The target is a bacterial protein annotated as Integron.

Target sequence: MVSMFNSRTFGLAAALTLTGLSATALAQQPQVPVLVGGEADYDACGSQGVVRGLDPNGDGFLAVRGGPSSKYGMLDKIYNGMIVNLCDQRGSWLGVVYSHETRDCGVGTPWPRRQAYSGPCRSGWVYKKFVTDYAG

Starting binder sequence: MFFFFFFNKKTKKYFIKYIRLNLRRRGASDDEVDDALRAFFAATGQDYDEFLAQQGDDDDDED

The two are predicted to dock like this:
Amino acid sequence: MVSMFNSRTFGLAAALTLTGLSATALAQQPQVPVLVGGEADYDACGSQGVVRGLDPNGDGFLAVRGGPSSKYGMLDKIYNGMIVNLCDQRGSWLGVVYSHETRDCGVGTPWPRRQAYSGPCRSGWVYKKFVTDYAG
Amino acid sequence: MFFFFFFNKKTKKYFIKYIRLNLRRRGASDDEVDDALRAFFAATGQDYDEFLAQQGDDDDDED
Repeated sequence: MVSMFNSRTFGLAAALTLTGLSATALAQQPQVPVLVGGEADYDACGSQGVVRGLDPNGDGFLAVRGGPSSKYGMLDKIYNGMIVNLCDQRGSWLGVVYSHETRDCGVGTPWPRRQAYSGPCRSGWVYKKFVTDYAG
Repeated sequence: MFFFFFFNKKTKKYFIKYIRLNLRRRGASDDEVDDALRAFFAATGQDYDEFLAQQGDDDDDED
């Protein structure tokens, strides 16, 4: 019957709800936003860091979390040698903007207002002790 | 207790789970549990947040 084909076409419309699961944008957003910019004479993120000091015999990663404490869920893993943009800080936690690929995150230019990072790169919070200043 | 900083990663994770369970059964909030664990790690010369920064959520969220 034609109505059954319409039900199967409606099932394809359910696939449109799966495209609403383009929550990759939501998965890239930490629960506590990483704030960038707000200083007209300075880049949106003031410096870069490199991940160092992780235990090579352990799991070998630094958790990127959705907020500035261990209570927030892990969004991503980063590793010794990775370069991150240092954009925000709350206590012992750094708000970083970074990519697993070689990519311009857009934070090497001034942003006129302090605002949540929005751009092609990932953002989140990492424990400060595993990030060393990088002059790059 | 004074050998805690020699414990391997797995033993520390188990200890954390045990303490969380016992304190939660006594009505402690998540924040109160973490504060107690933070104090315990600090008393043994260790950093609770540093340890957790290198752990995933799998061990805490898996049933």

All structures and outcomes here are computed predictions, and none has been tested experimentally.

Q: What does L52T do in the binder's third helix?

A: Predicted binding is essentially unchanged, so the starting design stays. Like leucine, threonine rests against target S70 and hydrogen bonds to target R65 through its backbone, which may be why the swap matters little here. Binder D47 loses its salt bridge to target K129.

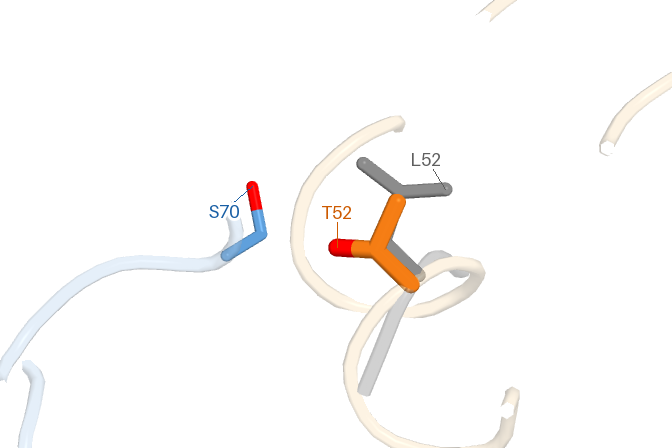
L52T beside target S70, with the old side chain in gray, the new one in orange and target residues in blue. Here and below, any dashes link polar atoms that lie close in one sampled model; the text follows the consensus of the predictions, so the two can differ.

Q: What about the combination K17R/L52T/Q55N?

A: The modelled interaction gets stronger, and all three swaps carry forward. This time T52 also hydrogen bonds to target S70. Loop residue 55 gives up a backbone hydrogen bond to target R65 and only grazes target D59 and F61, while first-helix position 17 has no lasting contact before or after. Binder K13 gains a salt bridge to target D59. No single swap can take the credit.

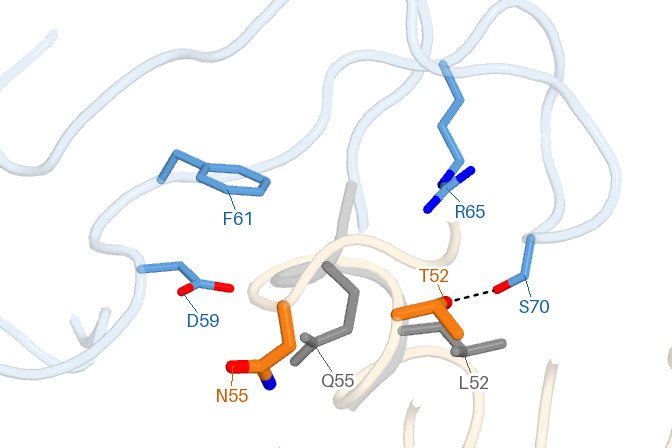
L52T and Q55N with target D59, F61, R65 and S70.

Q: How does D59L, in the binder's tail, fare?

A: It improves predicted binding and joins the best design so far. Neither side chain holds a contact with the target, but the backbone of binder G56 gains a hydrogen bond to the target's own D59. Removing a charge from this acidic tail may help it settle nearby.

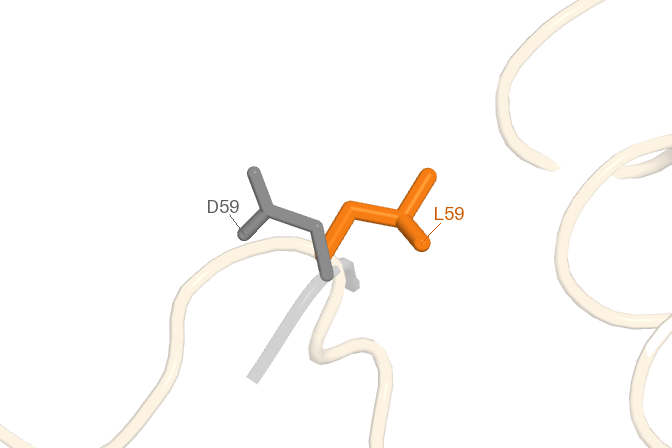
D59L, with no target residue close enough to draw.

Q: What happens with D31Y in the second helix?

A: Predicted binding is reduced, and the swap is dropped. D31 lies against target K71 and forms a salt bridge with it, whereas uncharged tyrosine finds no stable partner. Binder K9 and G56 also lose contacts with target G58 and D59, respectively. The charge pair probably helps position the binder.

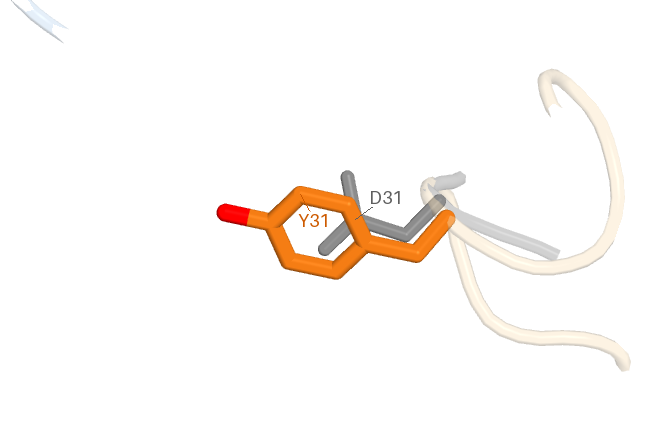
D31Y, with the old binder laid onto the new pose and no target residue near enough to show.

Q: What is the effect of D47E, in the loop before the third helix?

A: The modelled interaction gets much weaker, so D47 stays. Aspartate hydrogen bonds to target Y127, but with glutamate the binder has no reliable placement. The charge is the same, which suggests that side-chain length matters, either for reaching Y127 or for shaping the loop.

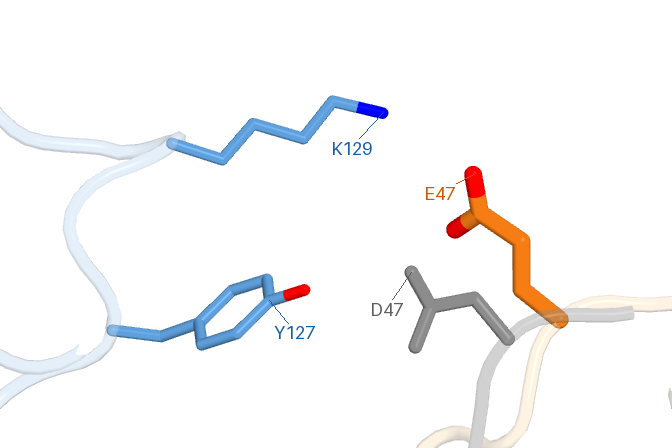
D47E laid onto the earlier design's pose, near target Y127 and K129.

Q: And D30Y, in the second helix?

A: Predicted binding hardly moves, and the swap is not kept. D30 leans on target K71, while tyrosine only brushes it. Unlike its neighbor D31, it has no salt bridge to lose, which may explain the tolerance.

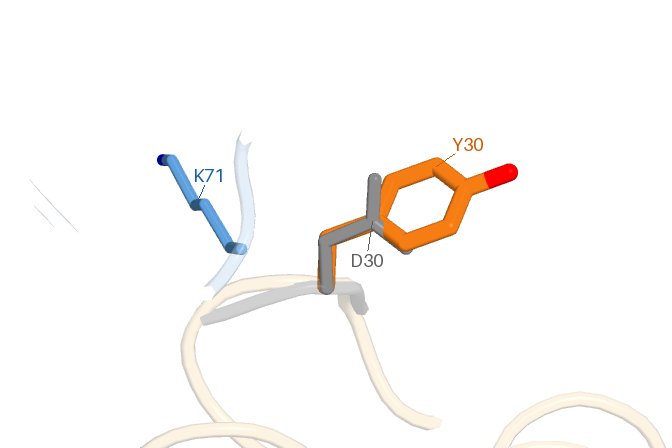
D30Y next to target K71.

Q: Where does E50Q/T52L/N55F lead?

A: To a large drop in predicted binding, and the trio is discarded. No dependable pose emerges. Beforehand, third-helix E50 forms a salt bridge with target K129, T52 hydrogen bonds to target S70, and N55 now bonds to the backbone of target D59. The swaps remove a charge, a hydroxyl and an amide together, so blame cannot be assigned.

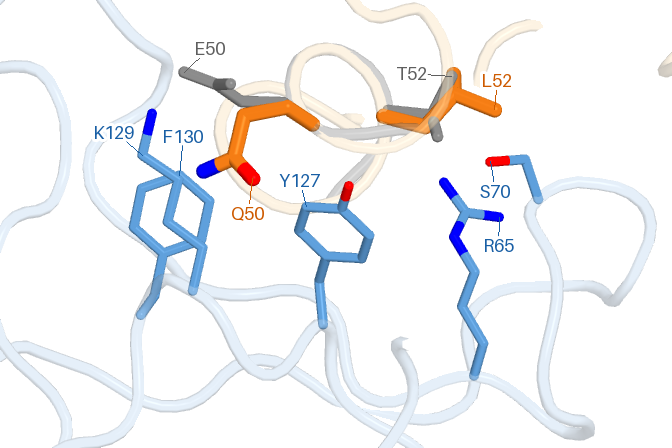
E50Q and T52L laid onto the earlier design's pose, with target R65, S70, Y127, K129 and F130.

Q: What does N55W do?

A: It sharply weakens the modelled interaction, so N55 remains. Tryptophan trades the hydrogen bond to the backbone of target D59 for one from its own backbone to target R65. Binder K9 also loses its bonds to target N57, G58 and D59. The large ring plausibly disturbs the fit along this target loop.

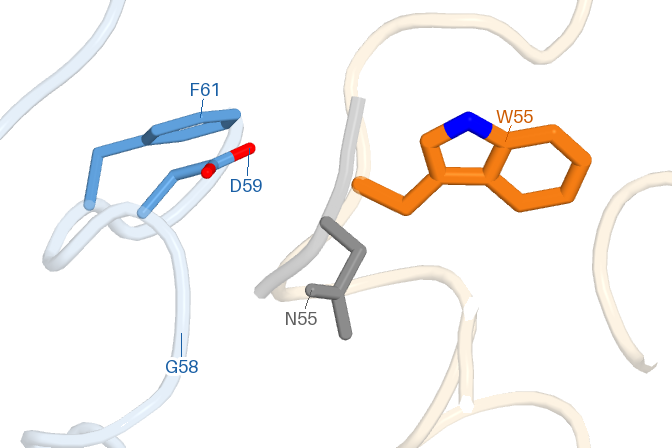
N55W with target G58, D59 and F61.

Q: How about K9Y/A53Y/Q54I?

A: Predicted binding falls steeply, with no trustworthy pose, and none of the swaps is kept. First-helix K9 normally pairs with target D59. In the third helix, A53 nestles against target Y127 and F130, and Q54 hydrogen bonds to the backbone of target D55. Lost polar bonds or crowding at position 53 could each be responsible.

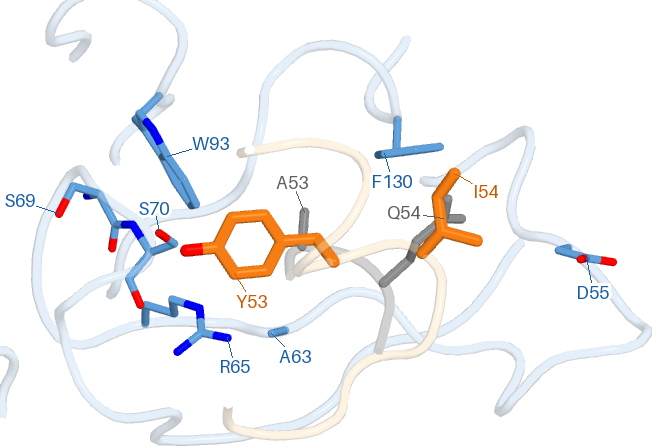
A53Y and Q54I among target D55, A63, R65, S69, S70, W93 and F130.

Q: What changes with K9R?

A: Predicted binding stays about level, and lysine is retained. Arginine keeps the salt bridge to target D59 and the hydrogen bond to the backbone of target N57, though not the one to G58. Binder N55 and G56 lose their bonds to target D59. A long, positive side chain seems to cover the main need at position 9.

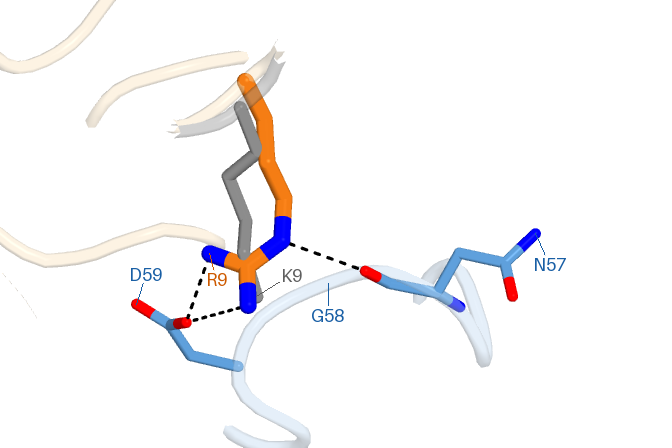
K9R with target N57, G58 and D59.

Q: What comes of Y48F in the third helix?

A: The modelled interaction is about as strong as before, so Y48 stays. Both rings sit against target S70, suggesting that the hydroxyl contributes little. Binder R20 picks up a hydrogen bond to the backbone of target S70, without evident benefit.

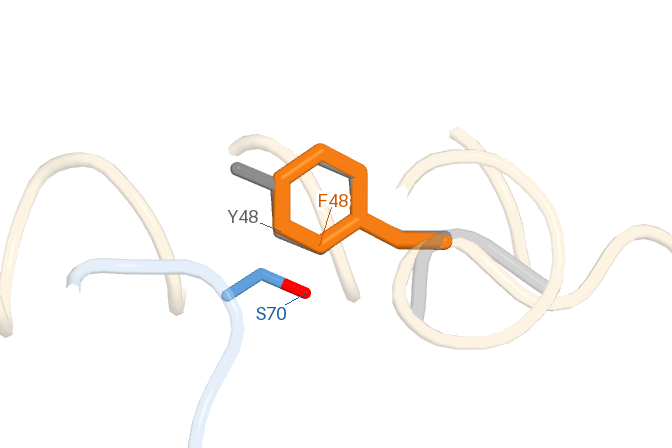
Y48F beside target S70.

Q: What does K9E/Y48R/N55H do?

A: Predicted binding is greatly reduced, and the set is rejected. The binder has no convincing pose. K9E would put a negative charge near target D59, Y48R removes the ring against target S70, and N55H replaces a residue bonded to the backbone of target D59. Repulsion is a reasonable suspect, but it is not tested alone.

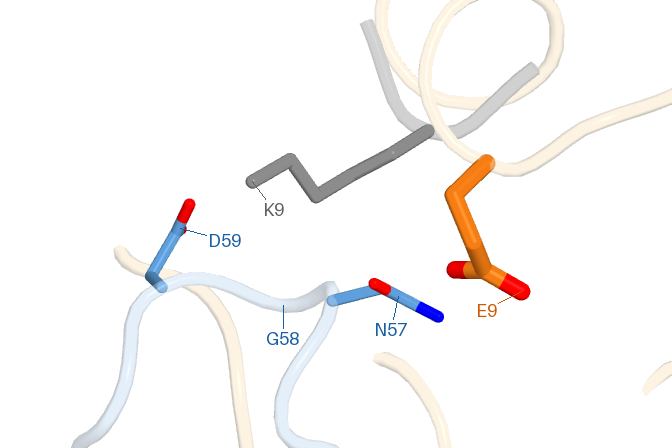
K9E near target N57, G58 and D59.

Q: How does G56D, in the tail, turn out?

A: The modelled interaction strengthens, making this the best design so far. Aspartate keeps glycine's backbone hydrogen bond to target D59 and adds contact with target F61, although binder E50 slips off target Y127. Having a side chain probably supplies extra surface and restrains the flexible tail.

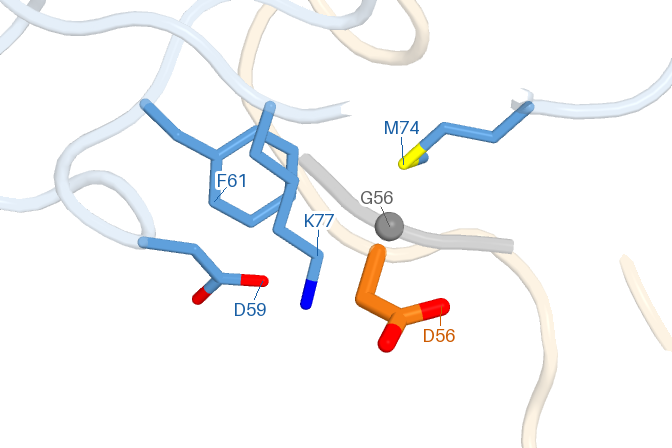
G56D with target D59, F61, M74 and K77.

Q: What is the result of F2Y/T11E/D57V?

A: Predicted binding improves, and all three are adopted. Position 2, near the binder's start, and position 11, in the first helix, make no lasting target contact either way. In the tail, V57 gives up aspartate's salt bridge to target R65. Binder D47 and E50 gain packing against target Y127, but the contacts do not reveal which swap helps.

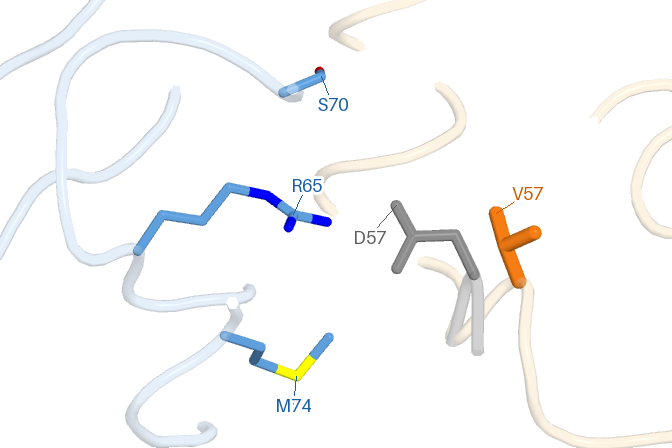
D57V with target R65, S70 and M74.

Q: What about L21R in the first helix?

A: There is no appreciable change in predicted binding, and L21 is kept. Neither side chain steadily engages the target, which likely explains why adding a charge matters so little.

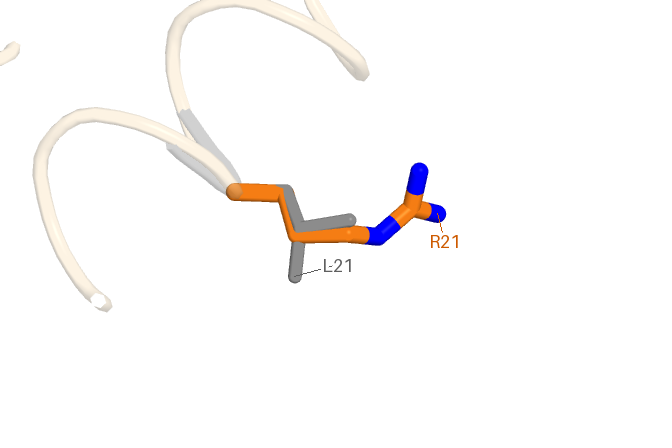
L21R, with no target residue within drawing range.

Q: How does K13Y/D30W/T52Y fare?

A: The modelled interaction is far weaker, no credible pose appears, and the swaps are abandoned. Large rings replace K13, which pairs with target D59, D30, which touches target K71, and T52, which bonds to target S70. Lost polar contacts and added bulk are both possible causes.

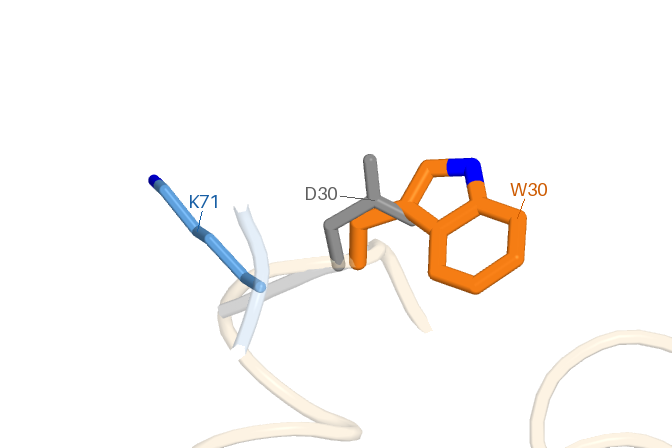
D30W laid onto the earlier design's pose, beside target K71.

Q: What happens with T52L alone?

A: Predicted binding drops sharply, so threonine stays. Leucine still touches target S70 and keeps the backbone bond to target R65, but cannot hydrogen bond through its side chain. Binder D34 and Y48 also lose contact with target S70, and binder D49 with target W93. Threonine's value apparently depends on context, since in the first round it makes no bond to S70 and offers no advantage.

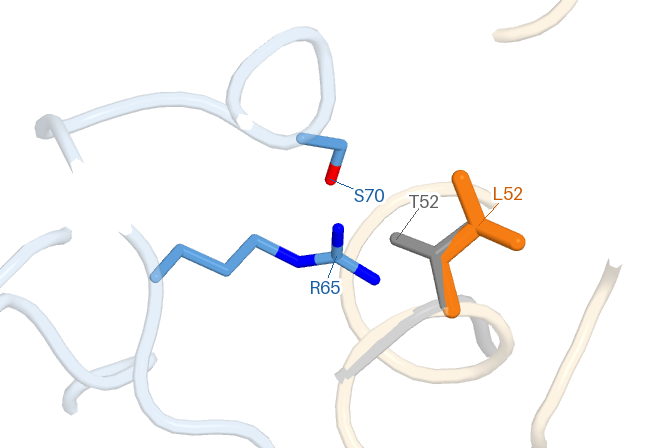
T52L with target R65 and S70.

Q: What does R38G do in the second helix?

A: It reduces predicted binding and is not adopted. Neither residue has a lasting target contact, but binder D34 comes away from target S70. Glycine tends to destabilize helices, so the effect may be indirect.

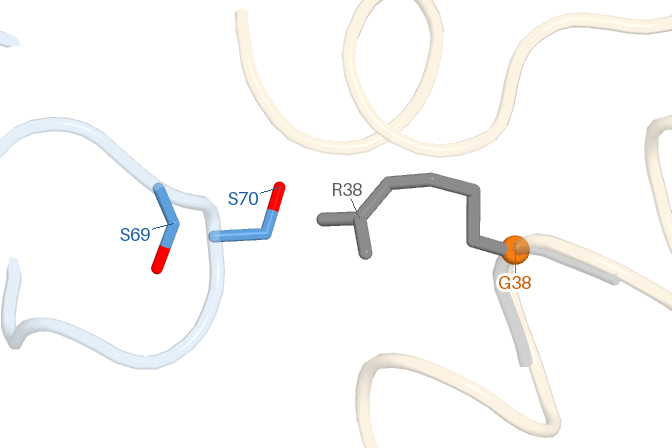
R38G with target S69 and S70.

The best design overall comes from the F2Y/T11E/D57V round and also carries K17R/L52T/Q55N/G56D/D59L. Its predicted binding is greatly improved over the start, and its interface is modelled with confidence.

Final binder sequence: MYFFFFFNKKEKKYFIRYIRLNLRRRGASDDEVDDALRAFFAATGQDYDEFTAQNDVDLDDED

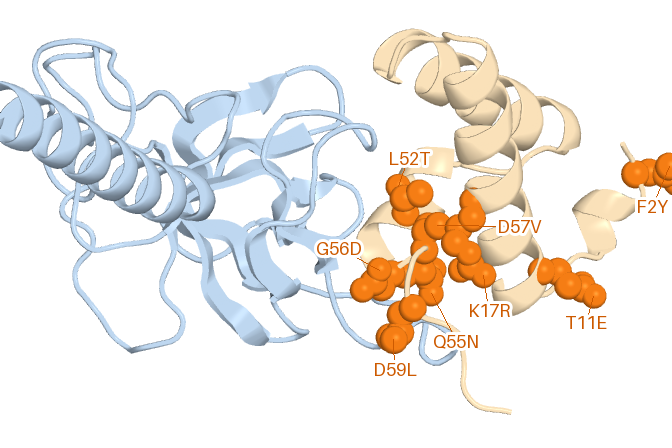
The final complex, with the target in pale blue, the binder in pale orange and side chains that differ from the start as orange spheres.

The predictions favor a binder whose third helix and flanking loops carry the interface. They point to a short acid at binder position 47 for target Y127, a small hydroxyl-bearing residue at 52 for target S70, and an aromatic ring at 48. Binder E50, A53 and Q54 cover the target's Y127, K129 and F130 patch, though they are only ever changed alongside other residues. In the tail, the models prefer compact, polar N55 and D56, with the latter touching target F61 and, in the final design, pairing with target K77.

The other helices supply matching charges: lysine or arginine at binder position 9 and lysine at 13 for target D59, and aspartate at 31 for target K71. The predictions argue against lengthening D47, replacing D31 with tyrosine, putting leucine at 52 or a bulky ring at 55 in this interface, and placing glycine at 38 in the second helix.